# Mutating a minibinder against the copper chaperone PCu(A)C

The target is the copper chaperone PCu(A)C from Iamia, possibly a single domain of it.

Target sequence: MRTTVVPAVVGLVLLASTGCGEGSAADGPARAEIVDAFTTEATTALAVYLDLDNDGGDDRIVGADLVGDSAGLAAEVTLHETAERDGLSIMEPADAIDIAGGTENALAPADAHIMLERLTRKVTTDDVVSLRLDLDRAEDMTIEVRVVTADEAVGLLTEEER

Starting binder sequence: MLKKYRAIDPMTGTEVEFYVDENGNSLPSEEDDIIVTAKQKEDNVFIANFEDKDGASAVFFVKAKEVQ

Co-folded model of the target and the binder:
Amino acid sequence: MRTTVVPAVVGLVLLASTGCGEGSAADGPARAEIVDAFTTEATTALAVYLDLDNDGGDDRIVGADLVGDSAGLAAEVTLHETAERDGLSIMEPADAIDIAGGTENALAPADAHIMLERLTRKVTTDDVVSLRLDLDRAEDMTIEVRVVTADEAVGLLTEEER
Amino acid sequence: MLKKYRAIDPMTGTEVEFYVDENGNSLPSEEDDIIVTAKQKEDNVFIANFEDKDGASAVFFVKAKEVQ
Repeated sequence: MRTTVVPAVVGLVLLASTGCGEGSAADGPARAEIVDAFTTEATTALAVYLDLDNDGGDDRIVGADLVGDSAGLAAEVTLHETAERDGLSIMEPADAIDIAGGTENALAPADAHIMLERLTRKVTTDDVVSLRLDLDRAEDMTIEVRVVTADEAVGLLTEEER
Repeated sequence: MLKKYRAIDPMTGTEVEFYVDENGNSLPSEEDDIIVTAKQKEDNVFIANFEDKDGASAVFFVKAKEVQ
């Protein structure tokens, strides 16, 4: 029965194909850098456009807090995702936003959003909004969000996507 | 020729309508409650800012439907 060991080799060759999907699954915490962060002028609520490049491990944004001069700017900071109802886009609450390792993650208005709700003062283009992102695995990160006009935001997103 | 589209304001869940010119740009809405500033990306997809009467303002990629 000296040759019966050979049949198992075929199964092992198939195992080699399973290694192709693990390249982006780094073991460490996220290592994110901000590509862009902006929001629009508002008086009651606003959404944050965030684009980040994560060259570390898979992680999640599980919350965000206003910090520094932005502390108390809003009553709530919440996470949302885009869904679809009858072919129309809608926004639904989310517990977390995935930031896949080894990829650029756009928290663009089409996918997922960070919302500032019940603003306590007017937000204008003279402001910068400081947020601390709470990550599931990595240490929290602080970002600076610039404020632009609605027309500028639409123009920026249109130009960046060409 | 102007086209009319219907979308949902993601912040409020309210249906809104807006006109779009030949270049894919939104025009002022006849509805005073929500101001839409939008640019068409594809037939039914827009990058749009919604500003409601409560002062909420945000930019979204929205799927919309053309209205007859």

Both the structures and the binding outcomes here are in silico predictions, reflecting a model's view of the interface rather than any measurement.

## Design 1: F60Y

F60Y is predicted to be tolerated, leaving binding about unchanged. In the binder's fifth strand, F60 rests against target M91 and H113. Tyrosine keeps both contacts and also reaches target P109. The site appears to accept a hydroxyl on the ring without rewarding it, and the starting binder remains the best design so far.

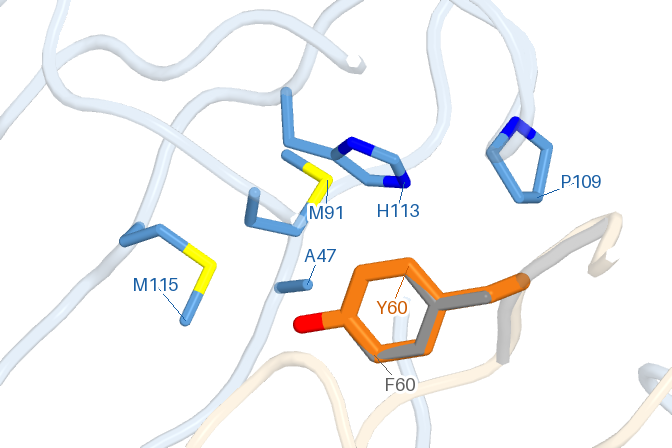
F60Y beside target M91, P109 and H113, with the old side chain in gray, the new one in orange and target residues in blue. Here and below, any dashes link polar atoms that lie close in one sampled model; some don't hold up in repeat predictions, and the text doesn't count them.

## Design 2: I47V and V67I

Together, I47V and V67I make no real difference to predicted binding. I47, in the binder's fourth strand, lies against V154, L157 and T158 of a target helix. The shorter valine loses T158 but keeps the two hydrophobic partners, which may be enough. Binder loop position 67 has no stable target contact either way. Elsewhere, binder K41 loses its salt bridge to target E161, and binder D54 its backbone hydrogen bond to target T44. Neither mutation is kept.

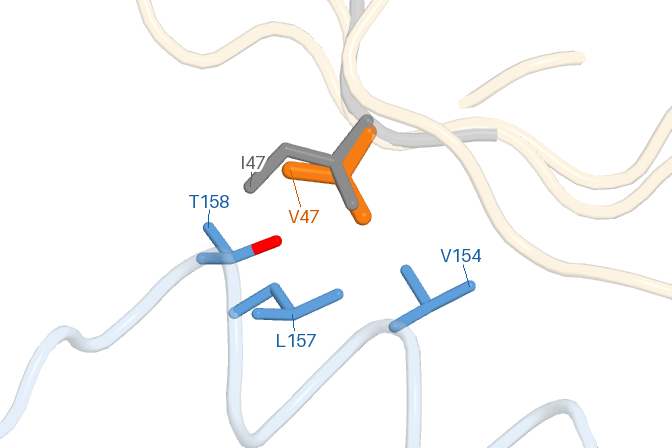
I47V with target V154, L157 and T158.

## Design 3: G55N and F60W

Combining G55N with F60W is predicted to be damaging. Binder G55, in the fifth strand, pairs backbone to backbone with target T43, whereas asparagine only grazes that loop. Tryptophan at binder position 60 retains target M91 and H113 and adds P109 and M115. The lost backbone bond may outweigh this extra packing, though either mutation could be responsible. Both are dropped.

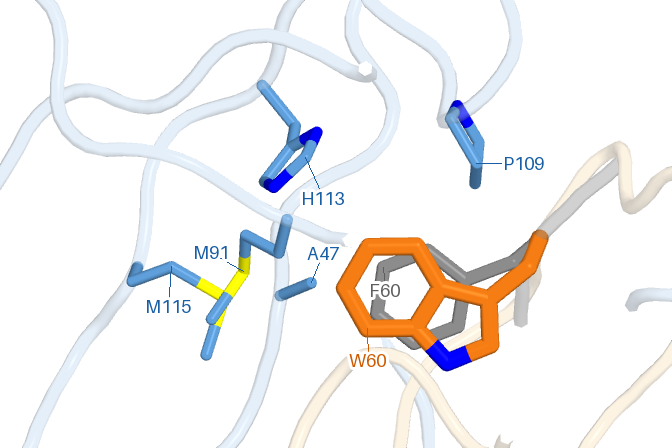
F60W among target A47, M91, P109, H113 and M115.

## Design 4: A56S

The prediction for A56S is neutral. Alanine and serine at this position in the binder's fifth strand both just brush target T44 and A45. The new hydroxyl finds no steady partner on the target, and alanine stays.

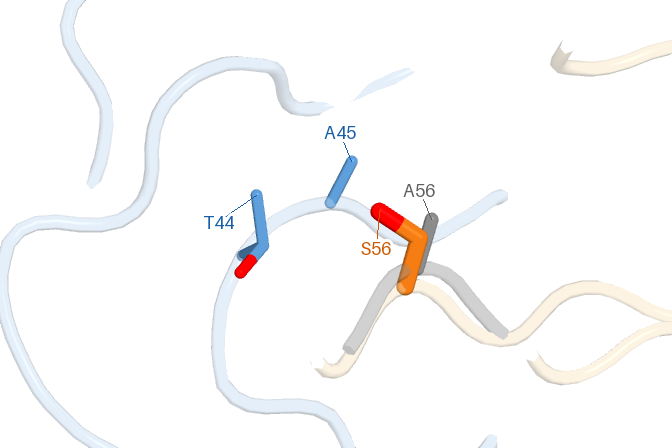
A56S next to target T44 and A45.

## Design 5: K39R and K65E

K39R and K65E are predicted to be tolerated as a pair, with no net gain. In the binder's third strand, K39 hardly reaches the target helix, while arginine forms a salt bridge with target D151 and packs against V154. Binder loop residue K65 hydrogen bonds to the backbone of target D86 and lies along G87 and L88, but glutamate only skims L88. Binder P10 also picks up target I90. Gains and losses may cancel, and the pair is not kept.

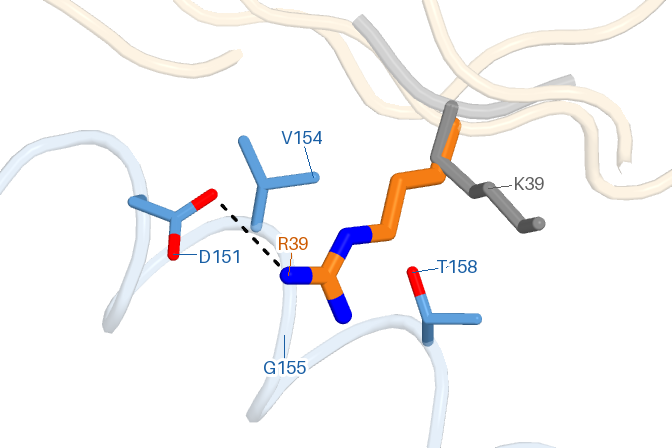
K39R facing target D151, V154 and T158.

## Design 6: K63G

On its own, K63G is predicted to be damaging. K63, in the binder's fifth strand, forms a salt bridge with target E84, packs against E84 and L88, and hydrogen bonds through its backbone to target S89. Glycine retains only part of the bonding to S89. Losing the charge and the long side chain probably loosens this end of the strand, as may glycine's flexibility. Lysine stays.

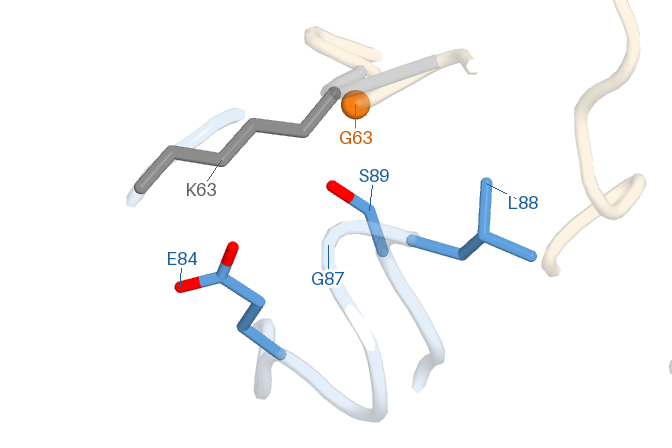
K63G with target E84, L88 and S89.

## Design 7: M11D and V62I

Predicted binding suffers when M11D and V62I are made together. Binder loop residue M11 packs against target M115, while aspartate makes only glancing contact with it and with target M91. In the fifth strand, isoleucine touches target S89 just as binder V62 does. Binder K39 gains target V154, but binder D54, G55 and S57 lose backbone hydrogen bonds to target T44, T43 and A45, respectively. A charge beside two methionines is a plausible cause, though it is not tested alone. Both mutations are discarded.

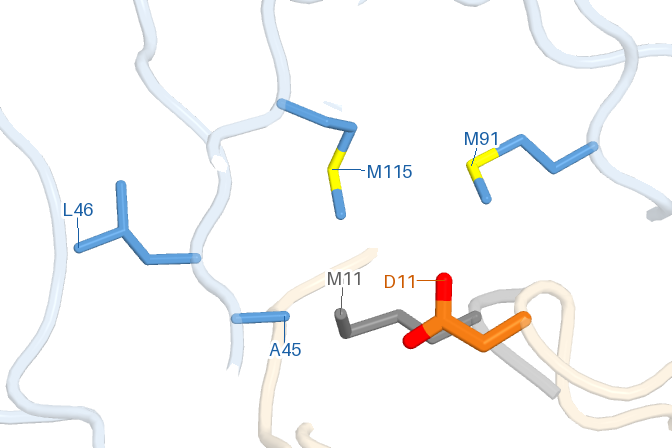
M11D near target M91 and M115.

## Design 8: I8H

I8H is predicted to be tolerated, neither helping nor hurting. I8, in the binder's first strand, covers target L88 and I90, and histidine keeps only L88. Nearby, binder P10 gains packing against target S89 and I90 and a backbone bond with M91. Meanwhile, binder M11, A58 and V62 lose touch with target M115, A47 and S89, respectively. The interface seems to trade one set of contacts for another, and I8 is retained.

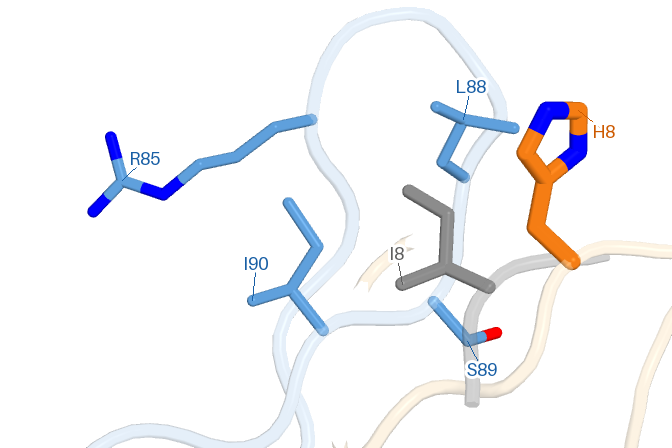
I8H beside target L88, S89 and I90.

## Design 9: D54Q and K65R

With D54Q and K65R, predicted binding holds level. Both positions lie in binder loops. Glutamine gives up the backbone hydrogen bond from D54 to target T44. Arginine, long and positive like lysine, preserves the bond to the backbone of target D86 and the contact with L88, though not G87. The salt bridge from binder K41 to target E161 also disappears, suggesting again that it is dispensable. The starting binder is still the best design so far.

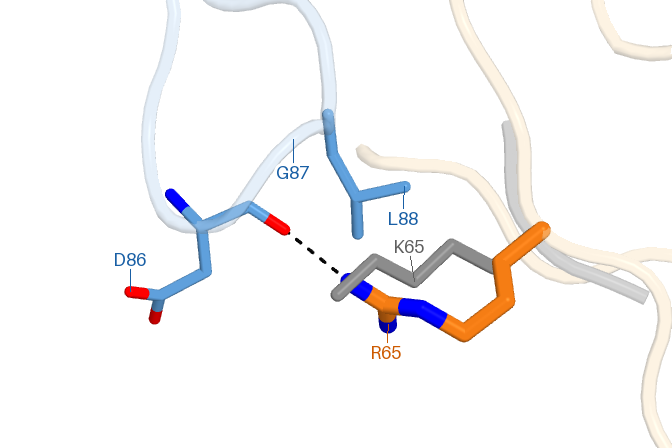
K65R alongside target D86, G87 and L88.

## Design 10: N49H

N49H is predicted to be advantageous. In the binder's fourth strand, asparagine and histidine both pack against A150 of the target helix, and the only new contact is between binder V59 and target V154. The ring may seat the binder more snugly on the helix, but the contacts say little about why. This becomes the best design so far, and H49 is carried forward.

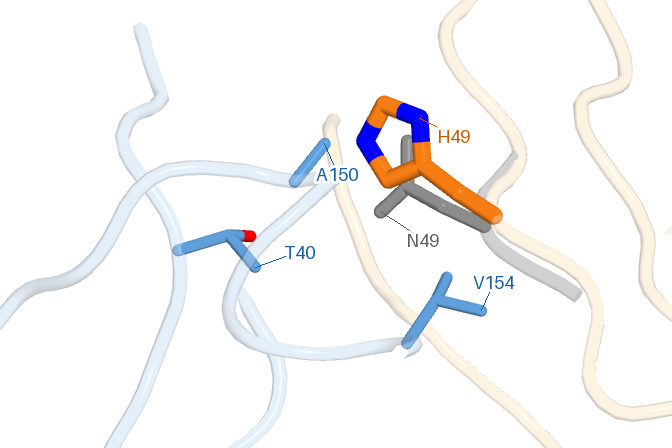
N49H with target T40, A150 and V154.

## Design 11: T12S and F61K

Adding T12S and F61K is predicted to be advantageous. Binder loop position 12 has no lasting target contact before or after. In the fifth strand, binder F61 now lies against target A108 and L157, while lysine lies against P109 and A110. Binder A58 loses its packing on target A47. A positive charge may suit the acidic surroundings, which include target D111 and E160, but no salt bridge appears here and neither mutation can be credited alone. Both join the best design so far.

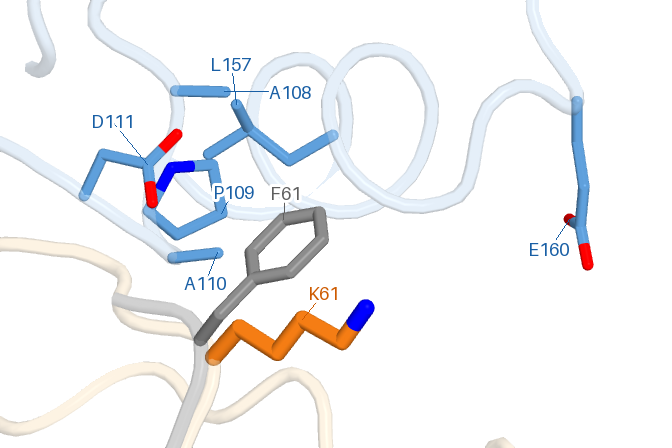
F61K among target A108, P109, A110, D111, L157 and E160.

## Design 12: A7F and G55L

The pair A7F and G55L is predicted to be damaging. A7, in the binder's first strand, just grazes target L88, and phenylalanine makes no stable contact. Leucine at binder position 55 keeps the backbone bonds to target T43 and T44 and adds packing on T43. Binder V59 and F60 gain target A153 and A47, respectively. However, binder M11 leaves target M115, K61 leaves target P109, and V59 loses a backbone bond to target Y49. The added bulk may shift the binder, although the contacts do not show which mutation is at fault. Neither is kept.

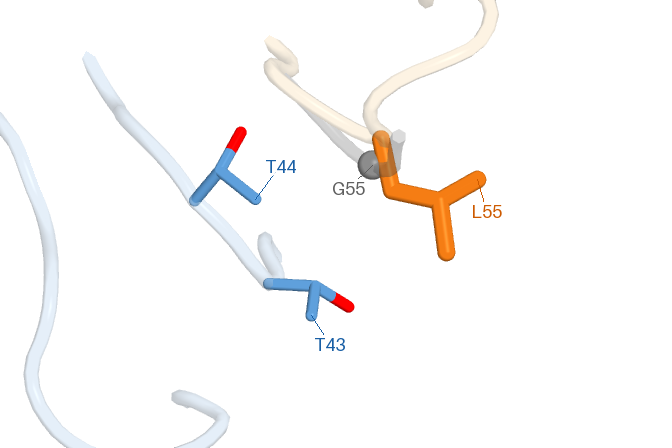
G55L next to target T43 and T44.

## Design 13: A58G

Trimming the fifth strand with A58G is predicted to be advantageous. Binder A58 only lightly touches target T40, A47 and Y49, and glycine still brushes the first two. The larger changes are nearby: binder H49 now packs against and hydrogen bonds to target T40, and binder S57 gains a backbone pairing with target A47. Backbone bonds from S57 to target T40 and from binder V59 to target Y49 are lost, as is the contact of binder K61 with target P109. Removing the methyl group probably lets the strand settle closer. G58 is carried into the best design so far.

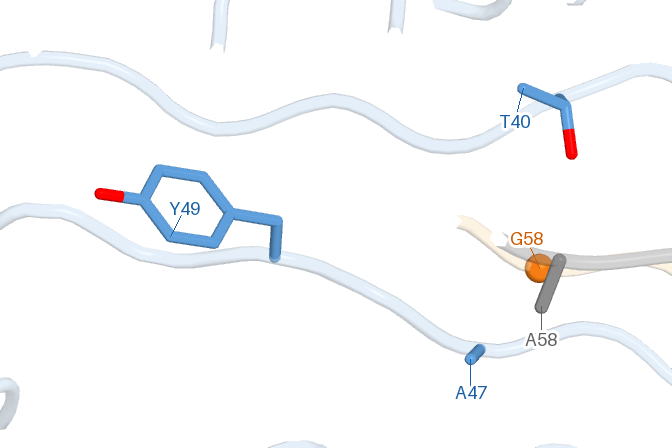
A58G with target T40, A47 and Y49.

## Design 14: G58F

G58F is predicted to be severely damaging. Where binder G58 scarcely meets the target, phenylalanine presses against target A45, L46, A47 and M115, and binder K39 gains target T158. Yet binder H49 loses its hold on target T40, and binder S57 its pairing with target A47, undoing the gains that came with glycine. The ring seems to act as a wedge, which fits the predicted order here of glycine, then alanine, then phenylalanine. Glycine stays.

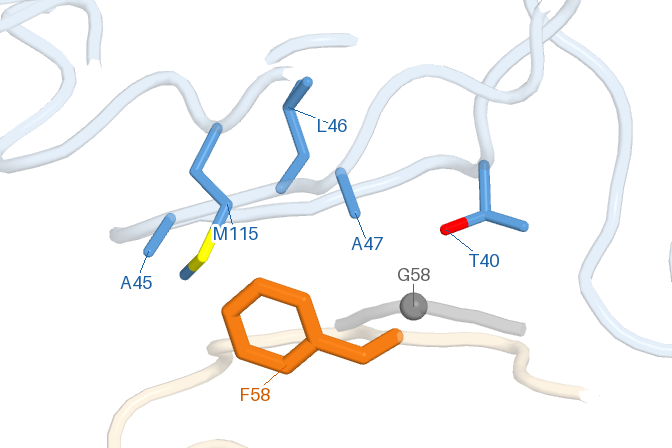
G58F against target A45, L46, A47 and M115.

## Design 15: E15Q and K41R

E15Q with K41R is predicted to be tolerated but brings no benefit. E15, in the binder's second strand, hardly touches target L88, and glutamine has no steady contact. In the third strand, binder K41 bonds to the backbone of target T158 and forms a salt bridge with E161. Arginine simply packs against T158, which binder I47 no longer reaches. These polar links at the end of the helix appear to matter little, and neither mutation is adopted.

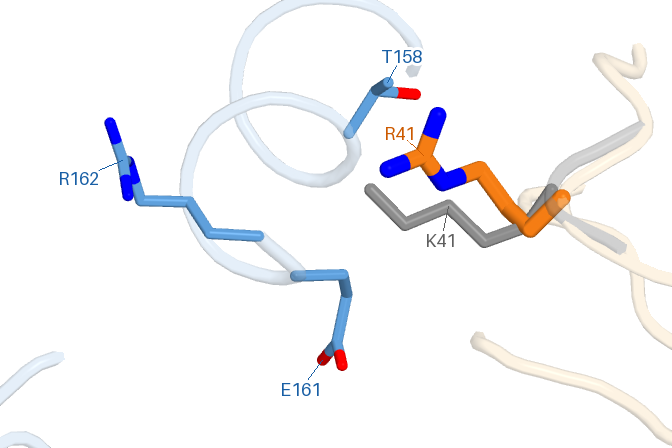
K41R near target T158, E161 and R162.

## Design 16: A56Y and F60H

Made together, A56Y and F60H are damaging in the prediction. Tyrosine packs against target T44 and A45 but lacks the backbone bond that binder A56 now makes to T44. Binder F60 spans target A47, M91 and H113, whereas histidine holds only M91. Binder M11 gains target A45 and L46, and binder G55 a backbone bond with A45. The smaller, more polar ring may cover its patch poorly, though the tyrosine could also be costly. Both are set aside.

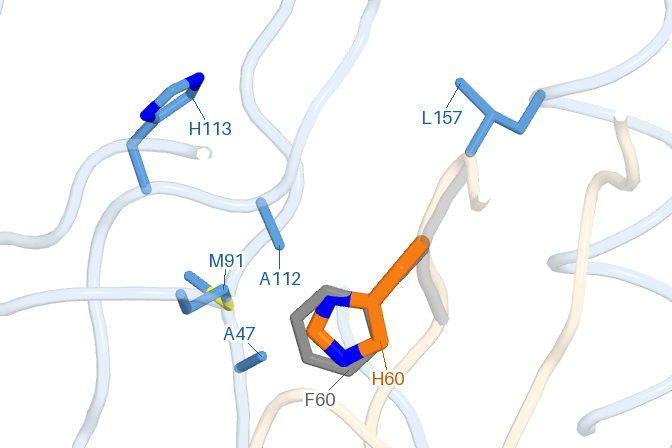
F60H with target A47, M91 and H113.

## Design 17: V59N and F60L

V59N plus F60L is predicted to be highly damaging. In the fifth strand, binder V59 sits against target A153, V154 and L157. Asparagine keeps the backbone bond to target H113 but loses V154 and puts a polar amide on a hydrophobic surface. Leucine at binder position 60 holds target M91 and H113 but loses A47. Binder I47 also loses target T158, while binder M11 gains target A45 and L46, and binder G55 a backbone bond to target T44. Weaker packing on both faces of the strand is a likely explanation, but the two effects cannot be separated. Neither mutation is kept.

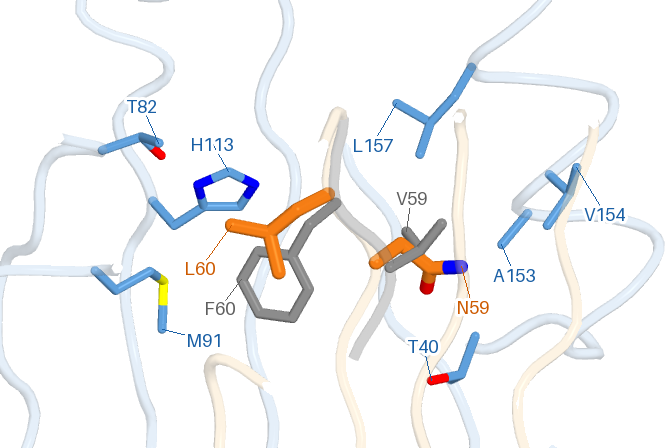
V59N and F60L among target M91, H113, A153, V154 and L157.

## The best design overall

Design 13 is the best overall, carrying T12S, N49H, A58G and F61K. Its predicted binding is far better than that of the starting binder, and its interface is modelled with confidence. In this complex, binder K61 forms a salt bridge with target E161.

Final binder sequence: MLKKYRAIDPMSGTEVEFYVDENGNSLPSEEDDIIVTAKQKEDNVFIAHFEDKDGASGVFKVKAKEVQ

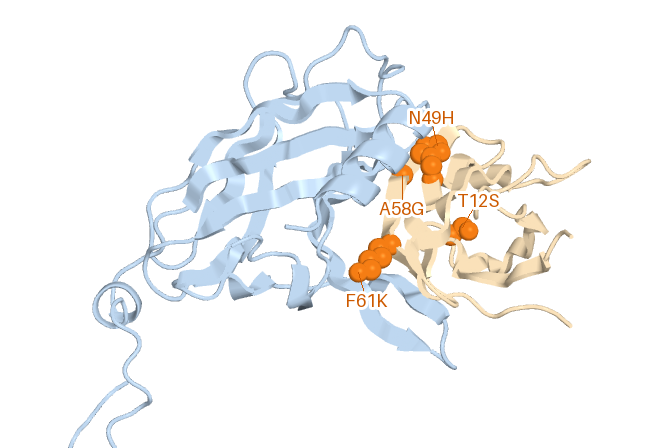
The whole final complex, with the target in pale blue, the binder in pale orange and side chains that differ from the start as orange spheres.

## What this target wants from a binder

The predictions favor a binder strand lying close against the target, with binder positions 55 to 57 bonding through the backbone to target T43, T44, A45 and A47. Glycine is preferred at binder position 58, where a bulky ring is the clearest thing to avoid. Glycine also looks safest at binder position 55, although its replacements are only tested in pairs.

Along the target helix, the predictions favor hydrophobic side chains at binder positions 47 and 59, facing V154 and L157, and histidine at binder position 49, between target T40 and A150. Binder position 60 does well with phenylalanine or tyrosine against target M91 and H113. Binder K63, which reaches target E84 and backs the pairing with S89, is worth keeping. Lysine at binder position 61 is favored in combination with S12.

Paired mutations also suggest avoiding a negative charge at binder position 11, beside target M115, and a polar side chain at binder position 59. Binder positions 8, 39, 41, 54 and 65 appear more forgiving. Across these predictions, extra side-chain contact alone is a poor guide, and a close fit of the central strand seems to matter more.